Target, the bacterial enamine deaminase RidA: MPKQFIRKFDASTYKHGARGIYSMAIRTRGDYVFLRGQTGFDLDGNFVGKGDPGAQAEQASRNIKQLMEEAGGSIKDVCKLTVYVTDVSYRPAVYRMIEKHFEGVHHCSTGVVVQGLALPELMVEIDAFAVIDR

Starting binder, a nanobody (VHH): QVQLVESGGGLVQAGGSLRLSCAASGISLSGYILAWYRQDPGKQRALVARINNKGNTSYDDSVKGRFTISRDNAKNTVHLQMNSLKPEDTAVYYCNALDLDDLVSYWGQGTQVTVSS

Predicted complex (target, then binder):
């Protein structure tokens, strides 16, 4: 079943640092894919983006894309992102990378500032849920 | 039940060497990303060296060429060889093990390294 996007945002009216188009809800049916939270560690255990929250968000986004492909889907099947940062000042760079890598996905999004992640150098973690249409 | 115990710290003169060891119990380190961090008074712990489960290493720029991280999965240990020590290397050093499967990490209690000029 194709996604039904509810209150889909128009990119022309979306003005903060992440230019990705969101939806307030998605109704869909298919195979659920639950992803472990993704960070600046690539899937081989190498850390990318020391001191650079945008680079960490880009690596986390690449991890999500690869895991979705391994699960038999694509980045377009992502329905929800939850974005954790350890400082509010990281959000513009992080959301620019999410907009770049999730262009056209229209996912739902939650953003949270937290006191810390698993290691002190981790600035960003992105949790994702997806549904593969079948 | 998981415990990481550092050893090998102490007082050394500038130019000297120390070898830090970290022994684990309650987990097998073979699947973990292992690292050494340092902490200066009033500051966050900062990465010094990392070795992943495939043996790939990375180092803070300030220690490249002087420090070497290694792992011994059979003995369930990780080590930091610290050569050409400088007074600015003085800190508490912590062992860390990160499980990539669930992003949970474990810390040792730290060992003091003091480098006299």
């Amino acid at each position: 079943m194709p996604k039904q996007f509810i209150r889909k945002f128009d990119a022309s009216t979306y003005k903060h640092g992440a230019r990705g188009i969101y939806s307030m809800a998605i109704r869909t049916r298919g195979d659920y894919v639950f992803l472990r939270g993704q960070t600046g560690f690539d899937l081989d255990g190498n850390f990318v983006g020391k001191g650079d929250p945008g680079a960490q968000a880009e690596q986390a986004s690449r991890n999500i894309k690869q895991l979705m492909e391994e699960a038999g889907g694509s980045i377009k099947d992502v329905c929800k992102l939850t974005v954790y940062v350890t400082d509010v000042s990281y959000r513009p760079a992080v959301y620019r990378m999410i907009e770049k890598h999730f262009e056209g996905v229209h996912h739902c999004s939650t953003g949270v500032v937290v006191q810390g992640l698993a290691l002190p150098e981790l600035m960003v973690e992105i949790d994702a849920f997806a549904v593969i249409d079948r | 039940q998981v415990q990481l115990v550092e050893s090998g710290g102490g007082l050394v003169q500038a130019g000297g060497s120390l070898r830090l060891s970290c022994a684990a119990s309650g987990i097998s380190l073979s699947g973990y990303i292992l690292a050494w961090y340092r902490q200066d008074p009033g500051k966050q712990r900062a990465l010094v060296a990392r070795i992943n489960n495939k043996g790939n290493t990375s180092y803070d720029d300030s220690v490249k060429g002087r420090f070497t991280i290694s792992r011994d999965n059979a003995k369930n240990t990780v080590h930091l060889q610290m050569n050409s020590l400088k007074p600015e290397d003085t800190a508490v050093y912590y062992c860390n093990a990160l499980d990539l499967d669930d992003l949970v990490s474990y810390w040792g209690q730290g060992t003091q390294v003091t480098v006299s000029s």

The site consists mostly of target loops: R36 and G37, the stretch from F41 to F47, K50, and A118 to E121, with E125 on a strand. It mixes the hydrophobic F41, F47, L119 and P120 with charges of both signs. The nanobody meets it with all three CDRs and part of its framework. Numbering is sequential along each chain, not by an antibody scheme. All structures and outcomes here are computed predictions, untested by experiment. Each step is compared with the running best, initially the starting binder.

## Step 1: I33K and K54R

In the binder, I33 of CDR1 packs against target F41 and G45, and K54 of CDR2 forms a salt bridge with target D44. According to the structural model, I33K with K54R greatly decreases binding. No reliable pose emerges, and both are dropped. Arginine preserves the charge at 54, so the likelier problem is a lysine on a hydrophobic patch.

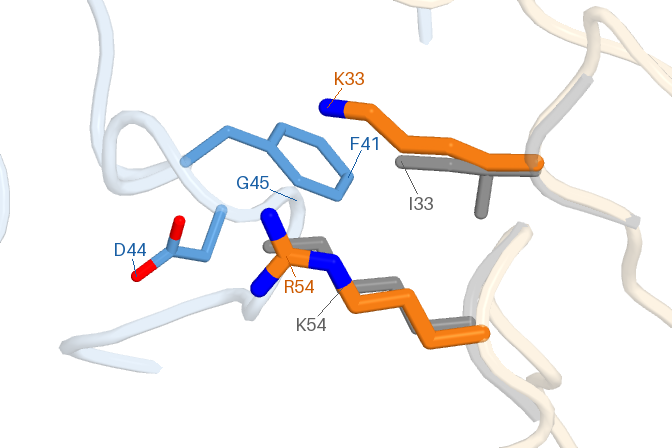
I33K and K54R laid onto the starting pose near target F41, D44 and G45, with old side chains gray, new ones orange and target residues blue. The close-ups each come from a single predicted structure, whose polar contacts are dashed; the discussion ignores those that don't recur across predictions.

## Step 2: N52H and D102K

Binder N52, in CDR2, hydrogen-bonds to target N46 and the D44 backbone, while D102, in CDR3, only grazes target R36. The model's output for N52H with D102K is impaired binding, so neither is kept. H52 packs on target G45 and bonds to its backbone. Binder N56 and D101 gain hydrogen bonds, but I33 loses its packing and K54 its salt bridge. The larger ring may displace these neighbors.

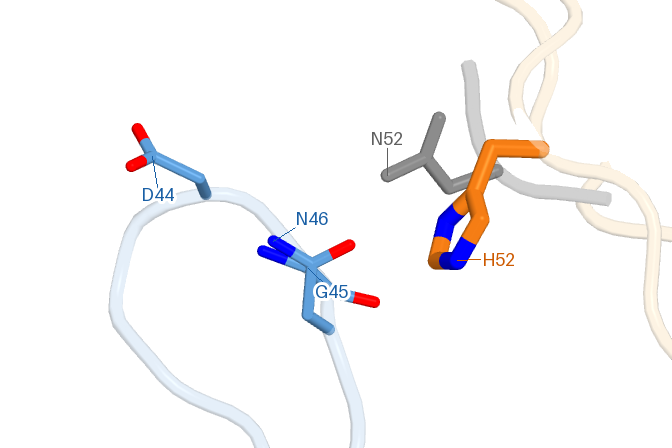
N52H beside target D44, G45 and N46.

## Step 3: I33T and D101G

Binder I33 rests on target F41 and G45, and D101 in CDR3 brushes target R36. The predicted change for I33T with D101G is a large drop in binding. The model cannot place this variant confidently, and it is set aside. Threonine may offer F41 too little hydrophobic surface, or glycine may loosen CDR3.

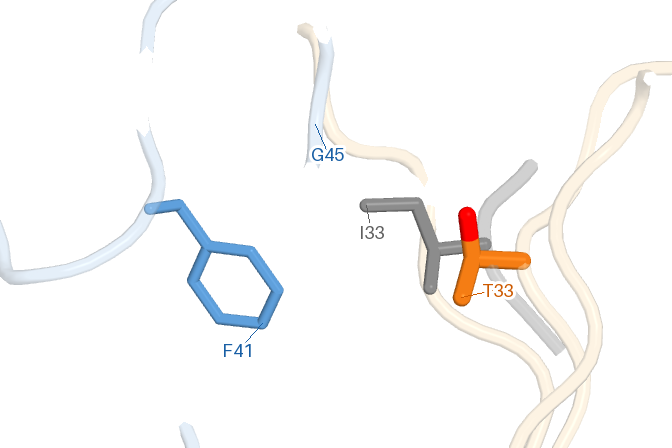
I33T near target F41 and G45.

## Step 4: L103Q and S105A

In the binder's CDR3, L103 packs against target R36 and S105 hydrogen-bonds to the backbone of target A118. With L103Q and S105A, the binder appears in the model to bind less tightly, and the running best stands. Q103 still packs on R36 and adds a bond to the target G37 backbone, while binder D101 gains a backbone bond to R36. A105 makes only glancing contact. The new bonds may not repay the lost hydroxyl or the cost of taking a polar amide out of water.

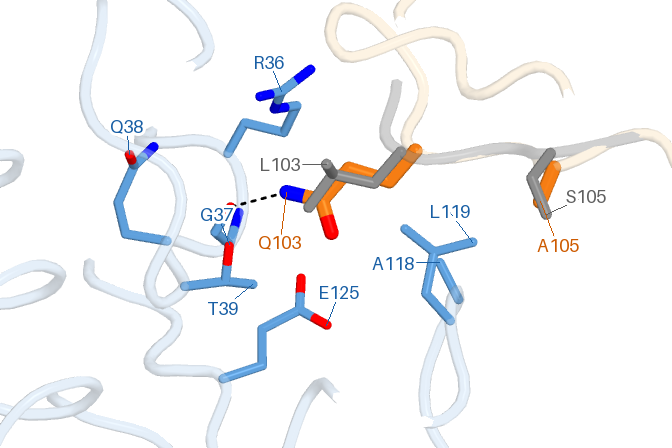
L103Q and S105A with target R36, G37, A118 and L119.

## Step 5: R50K and K54T

Two CDR2 residues of the binder form salt bridges: R50 with target E121, and K54 with target D44. R50 also lies against target F41. According to the structural model, R50K with K54T sharply weakens binding. No dependable pose remains, and the pair is discarded. Threonine cannot form the bridge to D44, and lysine lacks arginine's flat packing surface, so either could contribute.

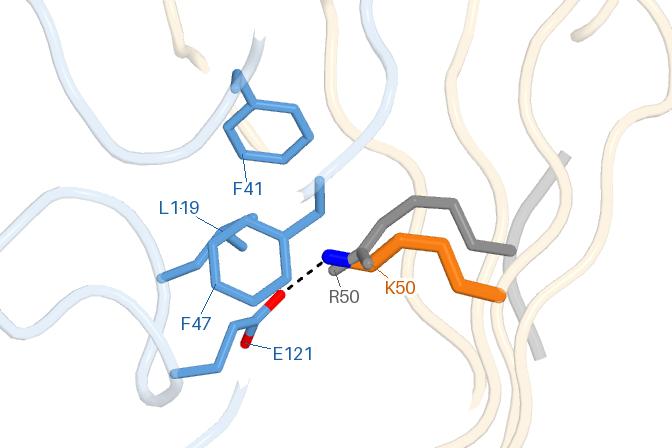
R50K near target F41, F47, L119 and E121.

## Step 6: L100E and S105D

Binder L100, in CDR3, packs on target F41 and bonds to R36 through its own backbone. S105 bonds to the backbone of target A118. For L100E with S105D, the model returns severely impaired binding and no trustworthy pose, so neither stays. Burying carboxylates beside an aromatic ring and a backbone segment is probably costly, even with target R36 nearby.

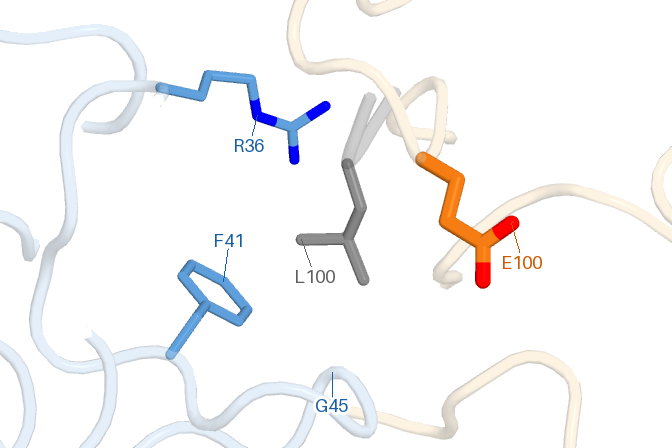
L100E near target R36, F41 and G45.

## Step 7: L98F and S105A

Binder L98, in CDR3, packs on target F41 and L119, and S105 has its hydrogen bond to target A118. The predicted change for L98F with S105A is an increase in binding, and this becomes the running best. F98 keeps both contacts and reaches A118 too, and binder framework Q44 gains a bond to the target P120 backbone. A105 gives up the serine's bond, so fuller hydrophobic packing by the ring is the likelier source of the gain, though neither substitution is tested alone.

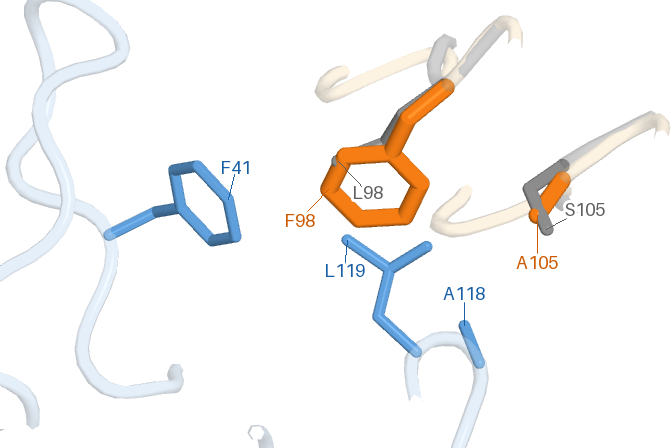
L98F and S105A against target F41, A118 and L119.

## Step 8: F98R and L103I

Binder F98 now covers target F41, A118 and L119, while L103 leans on target R36. With F98R and L103I, the modelled binder appears to bind far less tightly. Its pose is unresolved, and both are left behind. A charge in that nonpolar cluster is the more obvious suspect, although isoleucine's different branching could also matter.

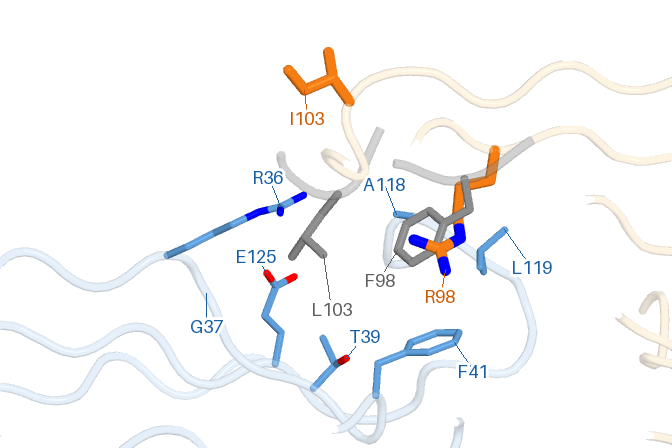
F98R and L103I near target R36, F41, A118 and L119.

## Step 9: R50Y and D99N

Binder R50 packs on target F41 and pairs with E121, whereas D99 in CDR3 has no lasting target contact. According to the structural model, R50Y with D99N increases binding, and both join the running best. Y50 trades the salt bridge for packing on target F47 and a hydrogen bond to its backbone. Binder L47 now packs on target E121, and binder N52 and N56 gain bonds to the target G45 backbone and N46, respectively. Tyrosine plausibly seats CDR2 better along this loop. N99 makes no steady contact, but removing a charge could help indirectly.

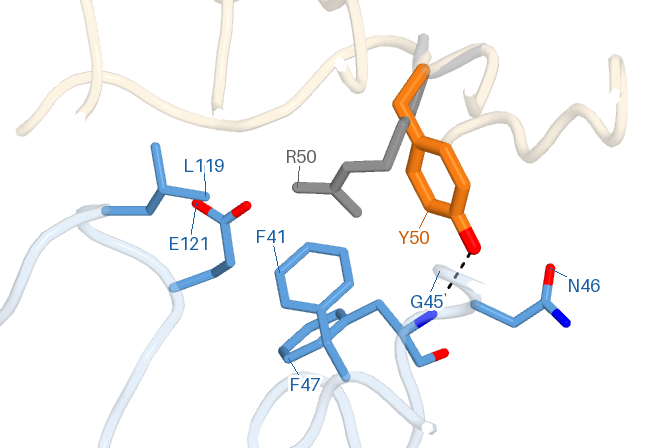
R50Y with target F41, F47 and E121.

## Step 10: N56A and L103D

Binder N56, in CDR2, hydrogen-bonds to target N46, and L103 packs on target R36. The model's output for N56A with L103D is weaker binding, so the pair is not retained. A56 hardly reaches N46. D103 forms a salt bridge with R36, but binder F98 loses contact with target F41, and binder D101 loses a backbone bond to R36. The new charge pair may pull CDR3 out of position.

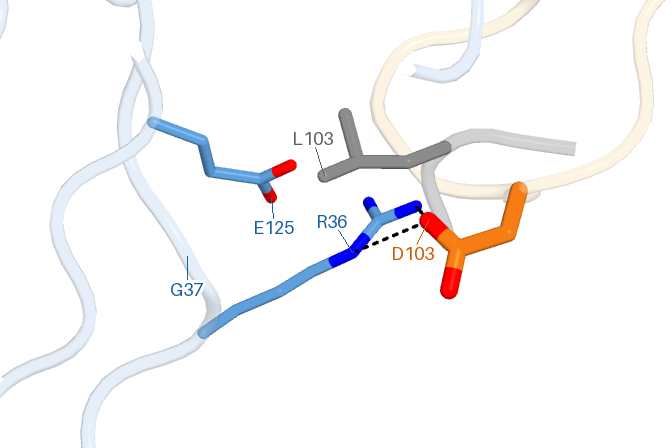
L103D beside target R36, G37 and E125.

## Step 11: N52S and L100F

Binder N52 bonds to target N46 and the G45 backbone and packs on G45. L100 touches target F41 and makes a backbone bond to R36. The prediction for N52S with L100F is a steep fall in binding, with no convincing pose, and neither is adopted. Serine may be too short for asparagine's bonds, and phenylalanine may crowd F41.

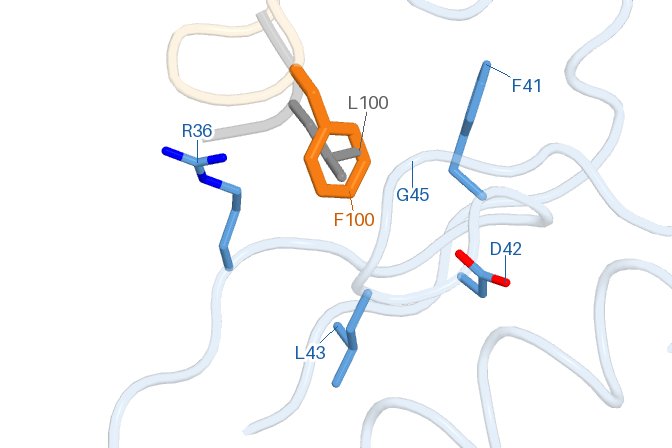
L100F near target R36, F41 and G45.

## Step 12: Y32L and D102S

Binder Y32, in CDR1, makes no persistent target contact, and D102 just skims target R36. With Y32L and D102S, the binder appears in the model to bind more tightly, making this the running best. L32 likewise stays off the target and S102 still only skims R36, so the contacts do not explain the gain.

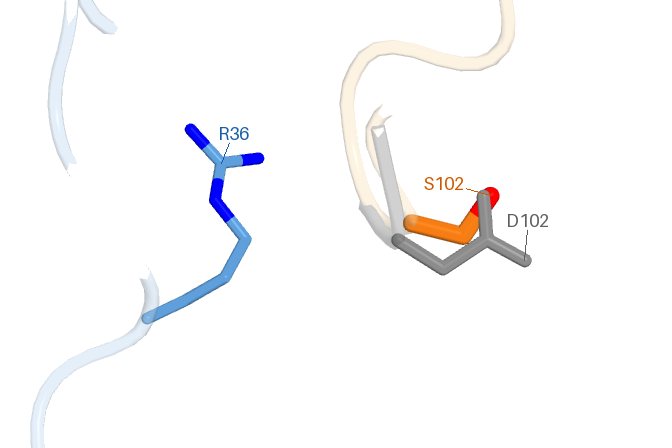
D102S beside target R36.

## Step 13: N52F and N56L

Binder N52 holds target G45 and N46, while N56 by now touches N46 only lightly. According to the structural model, N52F with N56L greatly reduces binding. The variant finds no settled pose and is dropped. Neither new side chain can hydrogen-bond, which probably suits this polar turn of the target poorly.

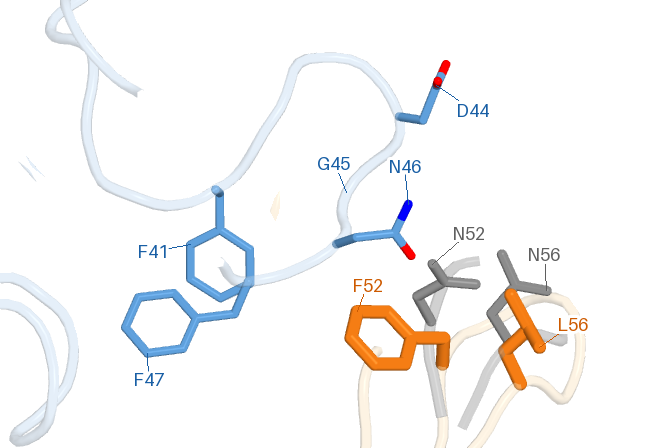
N52F and N56L near target D44, G45, N46 and F47.

## Step 14: N52R and L103G

Binder N52 bonds to target G45 and N46, and L103 lies along target R36. For N52R with L103G, the model returns heavily impaired binding and an uncertain pose, so neither is kept. Arginine can donate hydrogen bonds but may be too long here, while glycine leaves no side chain to pack on R36.

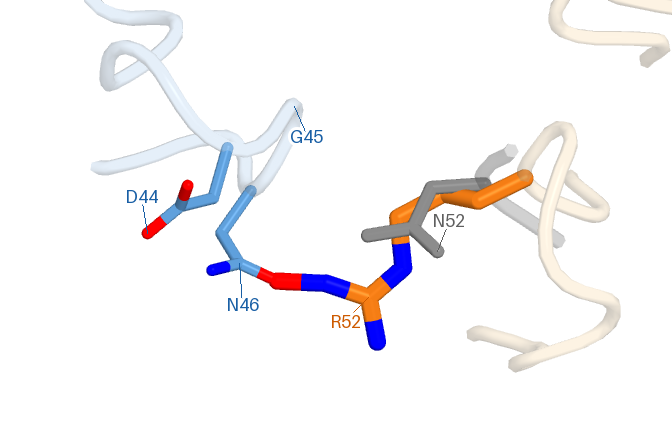
N52R near target D44, G45 and N46.

## Step 15: D101G and L103M

Binder D101 bonds through its backbone to target R36, and L103 packs on the same residue. The predicted change in binding for D101G with L103M is negligible, and the running best stays. G101 loses the bond, while M103 packs on both R36 and target A118. Both may be tolerated, or their effects may cancel. This hints that I33T was the greater problem in step 3.

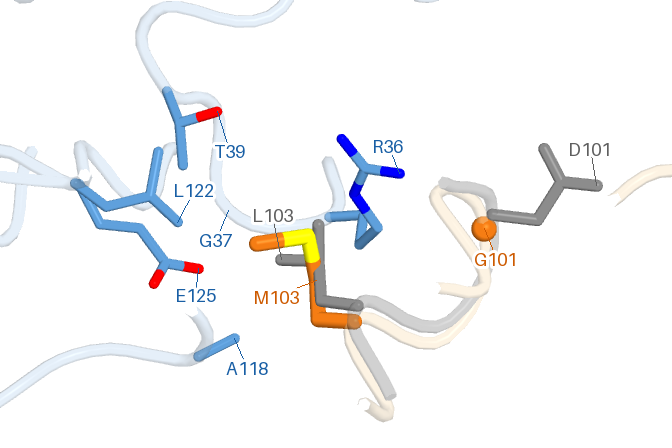
L103M and D101G with target R36 and A118.

## Step 16: Y50F and N52S

Binder Y50 packs on target F47 and bonds to its backbone, and N52 grips target G45 and N46. With Y50F and N52S, the modelled binder appears to bind much less tightly, and both are rejected. F50 and S52 keep only faint contacts. Binder Q44 loses its bond to target P120, and binder L47 leaves target E121. Removing the hydroxyl and the amide together seems to loosen even the framework's hold.

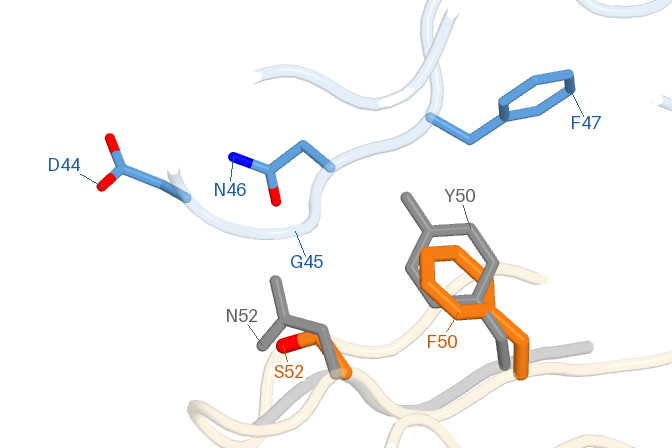
Y50F and N52S along target D44, G45, N46 and F47.

## Step 17: Y50W and F98Y

Binder Y50 engages target F47, and F98 sits against target F41, A118 and L119. According to the structural model, Y50W with F98Y decreases binding substantially, so neither is carried forward. W50 packs on target N46 and F47 without the backbone bond, and Y98 keeps the phenylalanine's partners. Binder L47 gains packing on target K50, but binder Q44 comes away from target P120. The added bulk may shift the nanobody, and a hydroxyl at 98 may be costly to bury.

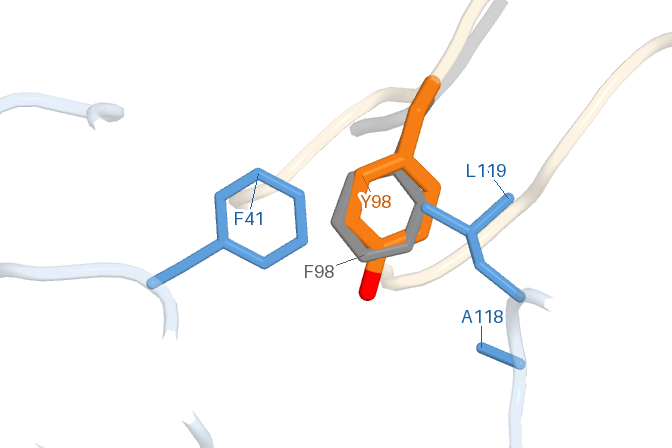
F98Y against target F41, A118 and L119.

## Step 18: Y50R and N52S

Binder Y50 and N52 together hold the target loop from G45 to F47. The model's output for Y50R with N52S is reduced binding, and the running best is unchanged. R50 regains its original contacts with target F41 and E121, but S52 has no steady partner and binder L47 no longer packs on E121. The predicted loss is milder than in step 16, which differs only at 50, suggesting that arginine's salt bridge serves better than a bare phenyl ring.

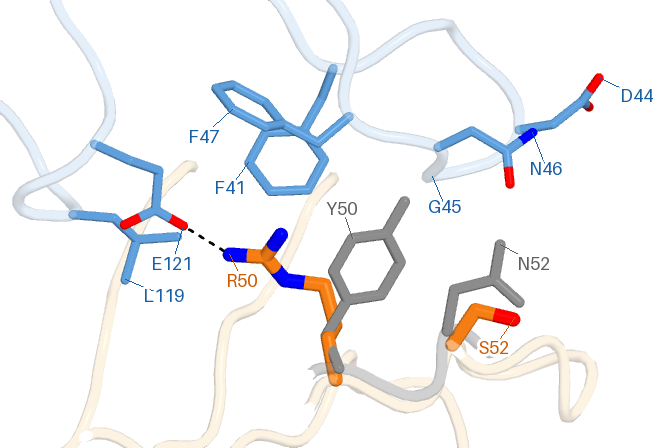
Y50R and N52S with target F41, G45, N46, F47 and E121.

## The resulting design

The best design overall comes from step 12 and carries Y32L, R50Y, L98F, D99N, D102S and S105A. It has a confidently modelled interface and is predicted to bind far better than the start.

Its sequence: QVQLVESGGGLVQAGGSLRLSCAASGISLSGLILAWYRQDPGKQRALVAYINNKGNTSYDDSVKGRFTISRDNAKNTVHLQMNSLKPEDTAVYYCNAFNLDSLVAYWGQGTQVTVSS

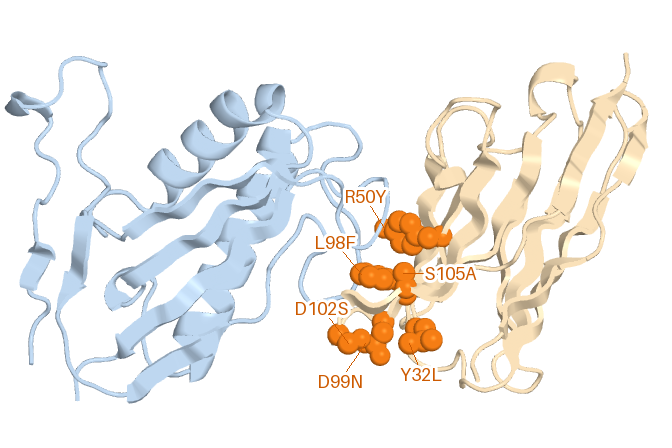
The whole final complex, with the target pale blue, the binder pale orange and side chains that differ from the start as orange spheres.

## What the target wants

The predictions favor hydrophobic cover for target F41, A118 and L119, supplied by binder I33, F98 and L100. Along target D44 to F47, they favor well-fitted polar groups: lysine at binder 54 for the salt bridge, asparagine at 52 for hydrogen bonds, and tyrosine at 50 for both packing and a backbone bond. Beside target R36, they favor leucine or perhaps methionine at binder 103, along with backbone bonds from CDR3.

The binder's framework completes the modelled interface. Y37, Q44, L47 and W107 hold target P120 and E121, and D60 pairs with target K50.

The predictions argue against charged or polar side chains at binder 33, 98 and 100, against replacing N52, and against swapping Y50 for another aromatic. A new salt bridge or hydrogen bond at 103 brings no predicted gain in the variants tried. Because every substitution comes paired with another, these preferences for single positions remain inferences.